# BclA C-terminal domain: what the site asks of a minibinder

A lone histidine gives this site its character: a polar ring on a surface made mostly of greasy strand residues and proline. It belongs to a BclA C-terminal domain-containing protein from Eubacteriales, and the sequence used here may be only one domain of it. The binder is a small protein that meets the site with its first strand, first helix and last strand.

Target sequence: MKMNVYDCRTDDNCQAGCPKTPCCPQPCCTPCCPPICIPCQEYAMFHILDNAAASNTDLTLLPILISSGQVIAPVSGTEISLAQGHIFEISYQVTATGSTAGSFQVEPLINLVPEASHSTTAQLSEAGMSASVSAAFLVSTLTAPGTFSLQYTGPNASSVTGAVVIRELA

Starting binder sequence: SKHPKYKYRINFKYKKGHDAKEMQRKNAEYLKQEYIRVYGATAEEDIDEDGNDVIYLYDKDGNLIAKIILKDNEMDILIYQ

Here is the predicted structure of the unmutated complex.
């Protein structure tokens, strides 16, 4: 997977008061040194809104913001594709309201394999109680592409809300 | 058949009949409101050729940025950006 490379030699923004030369995405006046063209790193945000979740439920990921979708792309209502060859920062925040008491867990999965080190747990001491969990971590697709999903495990939840943010770092 | 090119189609499947419709409508309304809040979008609601409710979301310049299609037990989101 490749990042788009900006060729500043084709950008007319560098013409103001200077010889005509292409510019980087960063504002520059002329003459522009051949700037280092930094590929646009992708980002995305998804919101979680589930009215009910049984144990071992893949959480709904509603697409709110997707920068371009070349590297970070939704593939289904519960799965997000991460292109090979990158490092991503992923963070999530989840609030669950239980129909009964119990411990719940939120667990990210990469290629449907649990990332147990990045799972989170909270206790619901009685029916109707809510609790929130969050984590942030890095994911590498340098050797293979990945599919991200987020799984709820615990007592039946009457509500699960939250957000997932994914940033391409490299 | 006559439709514009979208970049992504995201399909959400709902397993329960009545609960599926409630969840679908809640998800669609939430997306509509978030697109309005995040992008300054305007929403137009209609019914497509197959009888499905549809929400069209346009940016401030009038460009279509998303389309939400409410089918039986499913929701499609087409992203056009």
């Amino acid at each position: 997977m490749k990042m788009n490379v900006y060729d500043c030699r084709t950008d007319d923004n560098c013409q103001a008061g200077c010889p005509k030369t292409p510019c980087c995405p960063q504002p520059c006046c002329t003459p522009c040194c051949p700037p280092i063209c930094i590929p646009c790193q992708e980002y995305a945000m998804f919101h979680i809104l589930d009215n009910a979740a049984a144990s071992n439920t893949d959480l709904t990921l509603l697409p709110i913001l997707i920068s371009s979708g070349q590297v970070i792309a939704p593939v289904s209502g519960t799965e997000i594709s991460l292109a090979q060859g990158h490092i991503f920062e992923i963070s999530y925040q989840v609030t669950a309201t239980g129909s009964t008491a119990g411990s719940f867990q939120v667990e990210p999965l990469i290629n449907l394999v649990p990332e147990a080190s990045h799972s989170t747990t909270a206790q619901l001491s009685e029916a109707g109680m809510s609790a929130s969990v969050s984590a942030a971590f890095l994911v590498s697709t340098l050797t293979a592409p990945g599919t991200f999903s987020l799984q709820y495990t615990g007592p039946n939840a009457s509500s699960v809300t939250g957000a997932v943010v994914i940033r391409e770092l490299a | 058949s006559k439709h514009p090119k979208y970049k992504y189609r995201i399909n959400f499947k709902y397993k329960k009949g009545h609960d599926a419709k409630e969840m679908q409508r809640k998800n669609a309304e939430y997306l509509k409101q978030e697109y309005i809040r995040v992008y300054g979008a305007t929403a137009e609601e209609d019914i497509d050729e197959d009888g499905n409710d549809v929400i069209y979301l346009y940016d401030k310049d009038g460009n279509l940025i998303a389309k939400i299609i409410l089918k039986d037990n499913e929701m499609d989101i087409l992203i056009y950006q």

The histidine is target His47. Beside it run target Leu49 and the strand from Leu62 to Ile66, edged by loop residues such as Thr60, Ser76 and Gly77. In the starting model, binder Tyr30 hydrogen-bonds to His47, while binder Tyr35 and Tyr39 hydrogen-bond to the target's backbone at Pro63 and Ile64. Binder Ile10 and Phe12 cover the greasy strand and its edges.

Structures and binding verdicts alike are computed, and no experiment stands behind them. Each trial changes the template, meaning the best design so far.

## Trial 1: F12H, N27E, L31A, I77L

In this model, the four mutations together appear to leave the binder worse at binding the target, so the template stays. In the template, strand residue Phe12 covers target Thr60 to Pro63 and Gly77. On the helix, Asn27 hydrogen-bonds to the backbone of target Leu49 and Leu31 touches Leu62 and Pro63; Ile77, on the last strand, meets Pro63. The variant's placement is too uncertain to read new contacts. Histidine is more polar than phenylalanine and alanine smaller than leucine, so lost greasy contact is a plausible inference, but no single mutation can be blamed.

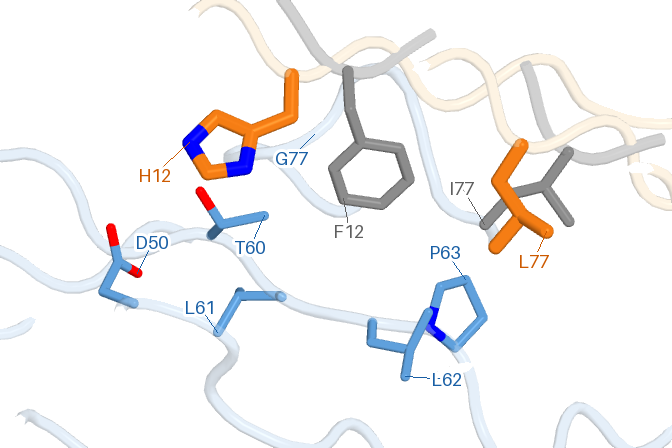
F12H and I77L, with the old side chains in gray, the new ones in orange and target residues including Thr60, Leu62 and Pro63 in blue. The close-ups each come from a single predicted structure, whose polar contacts are dashed; only those that persist from model to model count as bonds in the text.

## Trial 2: F12R

If F12R is introduced, the predicted verdict for binding will be impairment, and the template is kept. Phe12 sits on strand 1 against target Thr60, Leu61, Leu62, Pro63 and Gly77. The model gives no dependable position for Arg12, so its contacts stay unknown. The likely problem is charge: arginine is positively charged, and this part of the target is mostly greasy.

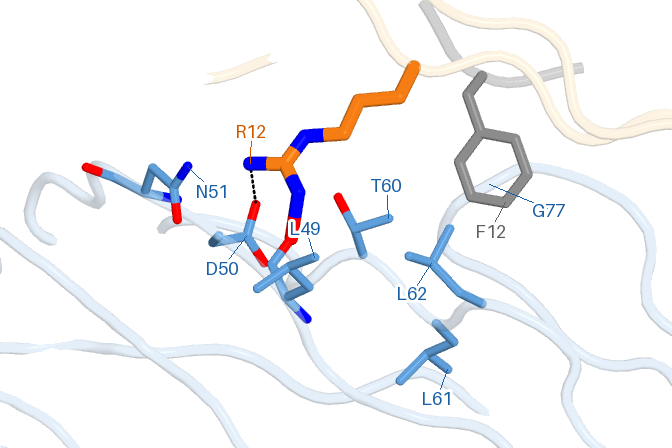
F12R, drawn with target residues including Thr60, Leu61, Leu62 and Gly77.

## Trial 3: I10V, F12L, M23L, L31Y

Following these four mutations, the modelled complex with the target is less stable, and the template is unchanged. The binder shifts on the site. Val10 keeps target Pro63 but loses Pro74 and Ser76; Leu12 keeps Thr60 and Leu62 but loses Leu61, Pro63 and Gly77. Leu23, on the helix, keeps Asn51 and loses Asp50. Tyr31 gains Ile64 and a hydrogen bond to the backbone of Pro63. Elsewhere, Asn11's backbone pairing with Gly77 and Asn27's bond to the backbone of Leu49 disappear. Valine is smaller than isoleucine, which may explain its shorter reach, but the mutations' effects cannot be separated.

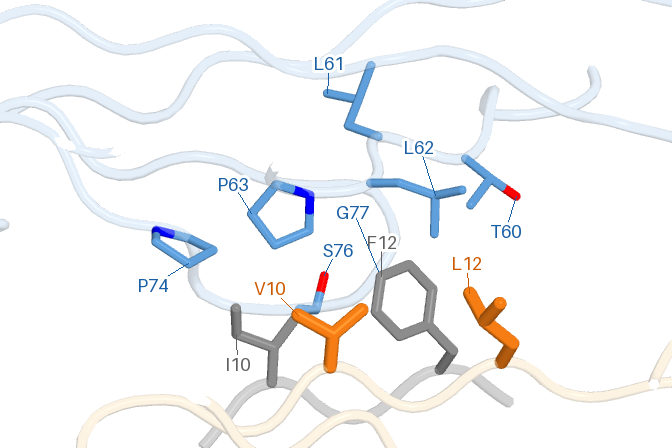
I10V and F12L, drawn with target residues including Leu62, Pro63, Pro74 and Gly77.

## Trial 4: Y30E

Quick pass on Y30E: it is predicted to be binding-neutral, so the template carries on without it. Tyr30, on the helix, hydrogen-bonds to target His47 and also touches Leu49 and Leu62. Glu30 keeps the bond and the contact with His47 but gives up both leucines. The binder shifts, Tyr8 loses its hydrogen bonds to the backbone of Ser68 and Gly69, and Asn27 gains one to Asn51. Glutamate can hydrogen-bond to histidine, which may help offset the lost greasy contact.

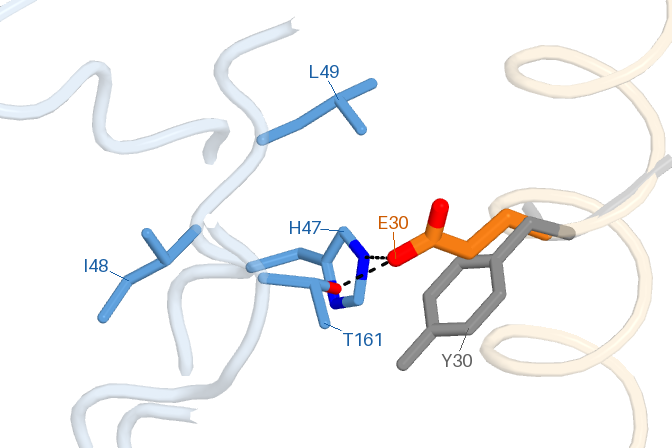
Y30E, with the old binder laid onto the new pose and target His47 and Leu49 among the residues drawn.

## Trial 5: M23P, E34Q, Y35F, Y39I

According to the prediction, the variant with these four helix mutations binds the target worse than the template, which remains in place. Before the change, Met23 lies by target Asp50 and Asn51, Glu34 touches Ile64, and Tyr35 and Tyr39 hydrogen-bond to the backbone of Pro63 and Ile64. The new arrangement cannot be read reliably. Phenylalanine and isoleucine both lack tyrosine's hydroxyl, so losing those bonds is a reasonable inference, though the proline and glutamine may contribute too.

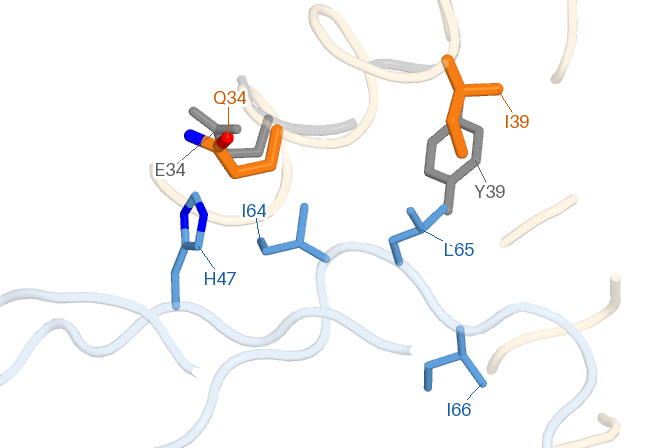
E34Q and Y39I, with the variant laid onto the earlier design's pose beside target His47, Ile64, Leu65 and Ile66.

## Trial 6: I10M, F12Y, E22Q, Y39F

Following this set of mutations, predicted binding to the target is reduced, and the template holds. Ile10 and Phe12 share the greasy strand and its edges, Glu22 only grazes target Asn51, and Tyr39 bonds to the backbone of Ile64 while resting on Leu65. The model leaves the variant's contacts unresolved. Removing the hydroxyl at position 39 may matter, but the grouping prevents a firm assignment.

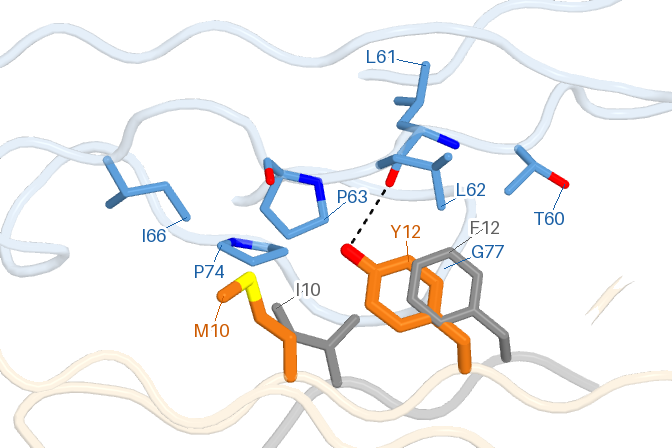
I10M and F12Y, drawn with target residues including Leu62, Pro63, Pro74 and Gly77.

## Trial 7: M75I

In this model, M75I appears to leave the binder worse at binding the target, so methionine stays in the template. Met75 lies on the last strand and makes only a marginal contact with target Leu62. Where Ile75 would settle is unclear. Both side chains are greasy, and the contacts do not explain the result.

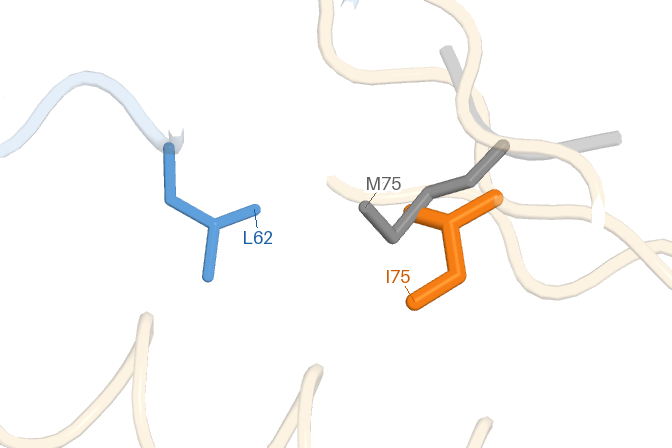
M75I, drawn with target Leu62.

## Trial 8: I77F

If I77F is introduced, the predicted verdict for binding will be a large improvement. Phe77 enters the template. Both the old and the new side chain sit on the last strand against target Pro63. Around them, Tyr8 gains Ala73, Ile10 loses Pro63 and Phe12 loses Leu61. Phenylalanine's larger, aromatic face may suit the proline better, but the contacts alone do not account for so large a gain.

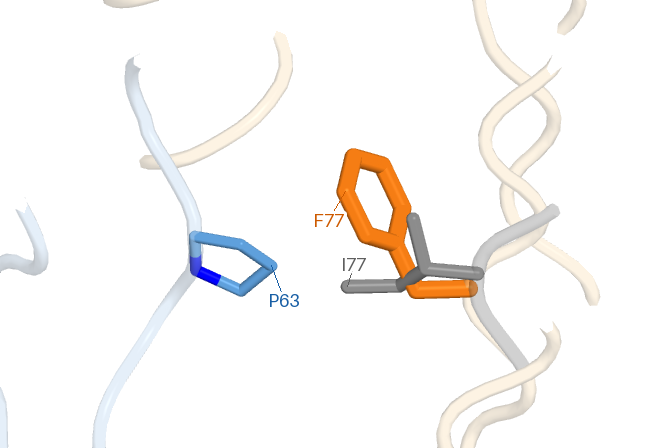
I77F, drawn with target Pro63.

## Trial 9: N11L, L31M, R37T, V38W

Following these mutations, the modelled complex with the target is less stable, and the template with Phe77 is kept. Leu11 loses even the slight touch Asn11 had on target Gly77, and position 37 has no lasting contact before or after. Yet Met31 adds Pro63 and Ile64 to Leu62, and Trp38 rests firmly on Met45, Ile64 and Leu65, where Val38 barely reached the last pair. The contacts do not explain the loss; wider greasy coverage is evidently no guarantee of a better prediction.

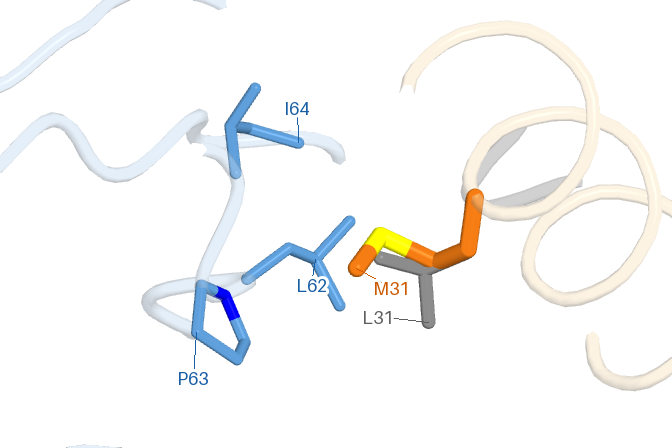
L31M, drawn with target Leu62, Pro63 and Ile64.

## Trial 10: I79V

Quick pass on I79V: it is predicted to be binding-neutral, and the template keeps isoleucine. Ile79, on the last strand, rests on target Pro63, whereas Val79 has no lasting contact. Valine is smaller, which may explain the lost touch. Ile10 picks up Pro63 instead, perhaps balancing the change.

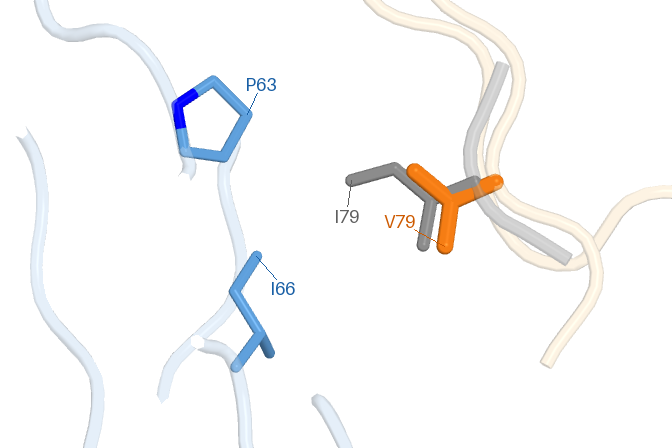
I79V, drawn with target Pro63 and Ile66.

## Trial 11: F12N

According to the prediction, the F12N variant binds the target far worse than the template, which stays as it is. Phe12 now covers target Thr60, Leu62 and Gly77; Asn12 only skims the first two. Tyr8 moves onto Ile66 and loses its bond to the backbone of Gly69, while Ile10 leaves Pro74 for Pro63 and Gly77. Asparagine is smaller and more polar than phenylalanine, a likely reason for its poor fit beside Leu62.

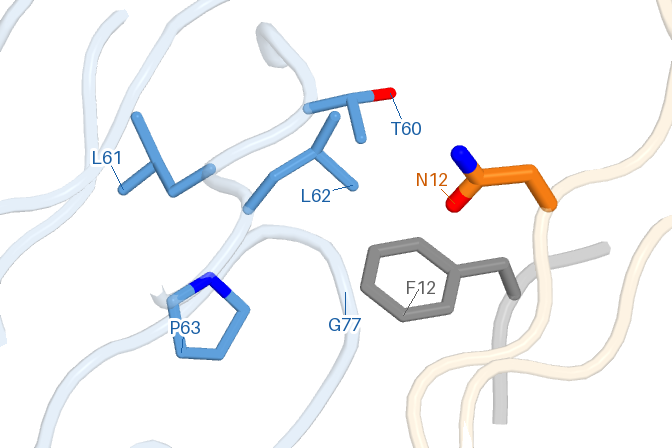
F12N, drawn with target residues including Thr60, Leu62, Pro63 and Gly77.

## Trial 12: F12M

Following F12M, predicted binding to the target is enhanced, and Met12 joins Phe77 in the template. Met12 keeps target Thr60 and Leu62 but gives up Gly77. Tyr8 and Ile10 make the same moves as with Asn12, so those moves cannot be what separates the two variants. The side chain itself is the clearer difference: methionine is greasy and asparagine is polar. Why methionine surpasses phenylalanine is not evident from the contacts.

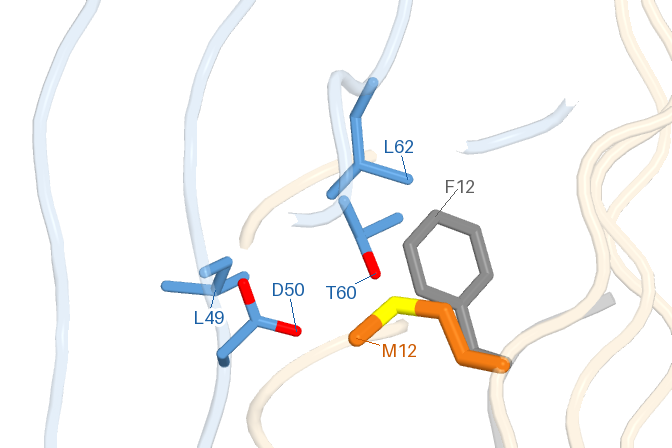
F12M, with the old binder laid onto the new pose and target Thr60 and Leu62 among the residues drawn.

## Trial 13: Y8L, N27Q, V38Y, D72G

In this model, the four mutations together appear to leave the binder better at binding the target, and all of them enter the template. Leu8, on strand 1, keeps target Pro74 and gains Ser76, but loses Ile66 and Ala73. On the helix, Gln27 hydrogen-bonds to the backbone of Leu49, and Tyr38 settles on Met45, Ile64 and Leu65. Loop position 72 has no lasting contact either way. Tyr39 also gains a bond to the backbone of Ile66, while Lys7 loses one to the backbone of Ser68. Tyrosine's larger, aromatic side chain may explain the broader contact at 38, but the gain belongs to the set.

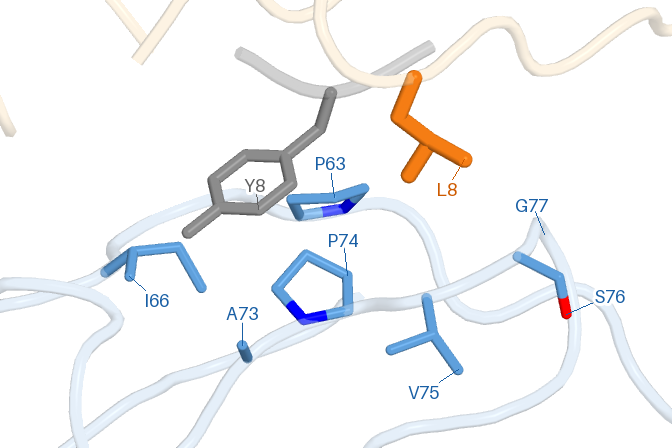
Y8L, drawn with target residues including Ile66, Ala73, Pro74 and Ser76.

## Trial 14: Y39F

If Y39F is introduced, the predicted verdict for binding will be severe impairment, so the template retains tyrosine. Tyr39, on the helix, touches target Ile64 and Leu65 and hydrogen-bonds to the backbone of Ile66. Phe39 keeps only Leu65, and the binder shifts. The mutation removes a hydroxyl and leaves the ring, so the lost hydrogen bond is the likeliest reason.

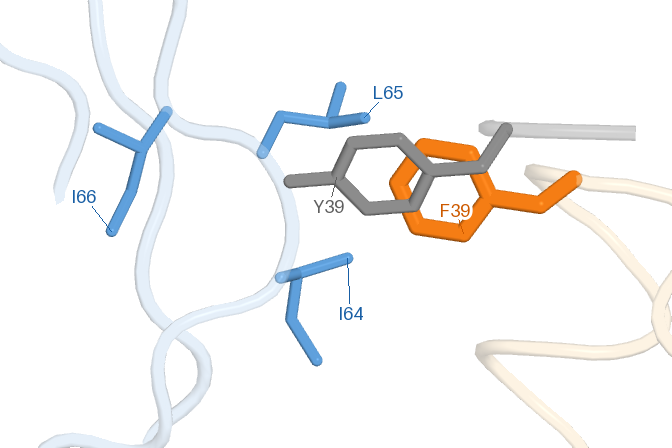
Y39F, drawn with target Ile64, Leu65 and Ile66.

## Trial 15: I10L

Following I10L, the modelled complex with the target is less stable, and the template keeps isoleucine. Ile10 touches target Leu62, Pro63 and Gly77; Leu10 holds Pro63 but trades the others for Pro74 and Ser76. The binder shifts, bringing Met23 to Asp50 and Asn51 but costing Tyr39 its bond to the backbone of Ile66. The two side chains are equally greasy and differ in shape, so the lost polar contact may matter more than greasiness.

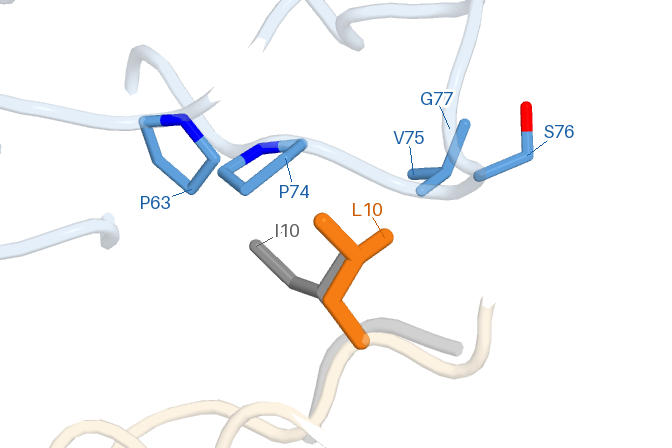
I10L, with the old binder laid onto the new pose and target Pro63, Pro74, Ser76 and Gly77 among the residues drawn.

## Trial 16: L8S, Q27D, Y30T, Y38M

Quick pass on this set: it is predicted to hurt binding badly, and the template is unchanged. It replaces Leu8 on target Pro74 and Ser76, Gln27 bonded to the backbone of Leu49, Tyr30 bonded to His47, and Tyr38 on Met45, Ile64 and Leu65. No trustworthy new contacts emerge. Serine is smaller and more polar than leucine, so weaker greasy contact is one possible cause among several.

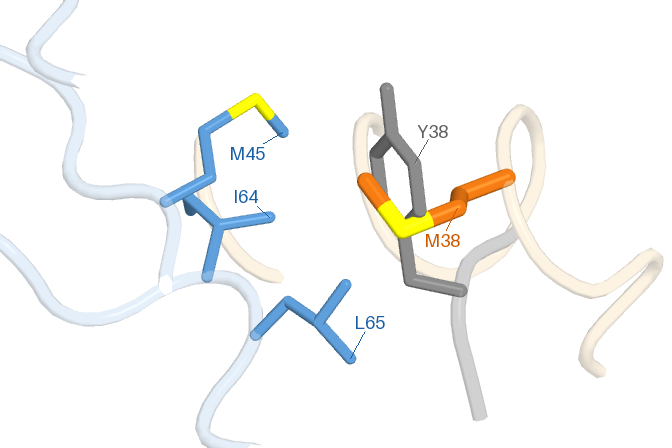
Y38M, drawn with target Met45, Ile64 and Leu65.

## The final design

The best design overall is the template set in trial 13. It carries Y8L, F12M, N27Q, V38Y, D72G and I77F, and is predicted to bind far better than the starting binder.

Final binder sequence: SKHPKYKLRINMKYKKGHDAKEMQRKQAEYLKQEYIRYYGATAEEDIDEDGNDVIYLYDKDGNLIAKIILKGNEMDFLIYQ

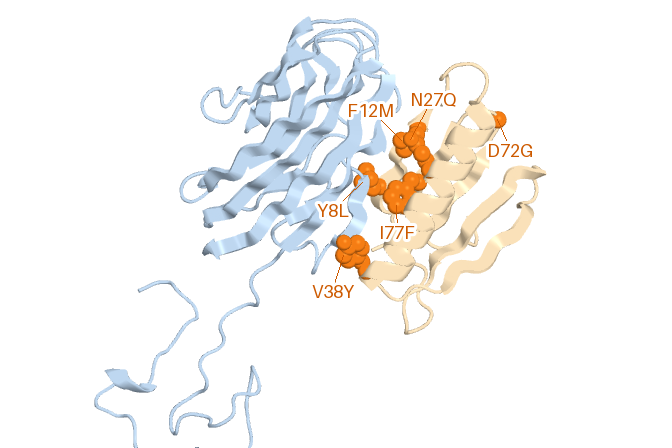
The whole final complex, with the target in pale blue, the binder in pale orange and the side chains that differ from the start as orange spheres.

## What this target wants from a binder

The predictions favor a greasy surface with a few well-placed polar groups. Position 12 wants an uncharged, greasy side chain: methionine does best, while arginine and asparagine each fail alone. Met12 is not among the main contacts of the final model, however, so its benefit remains partly unexplained. Position 10 favors isoleucine over leucine, and position 77 strongly favors phenylalanine over isoleucine.

Position 39 needs tyrosine, whose hydroxyl reaches the target's backbone; removing it alone is very costly. Tyr35 makes a similar bond at target Pro63, but was changed only alongside other residues. Near target His47, position 30 favors a side chain that can hydrogen-bond, and glutamate matched tyrosine in the starting design.

Leu8, Gln27 and Tyr38 are favored as a set, with their separate shares unknown. Position 79 tolerates valine, while isoleucine at 75 is disfavored for no visible reason. The predictions advise against charge or strong polarity at position 12, against losing the hydroxyl at 39, and against assuming that more greasy contact always helps.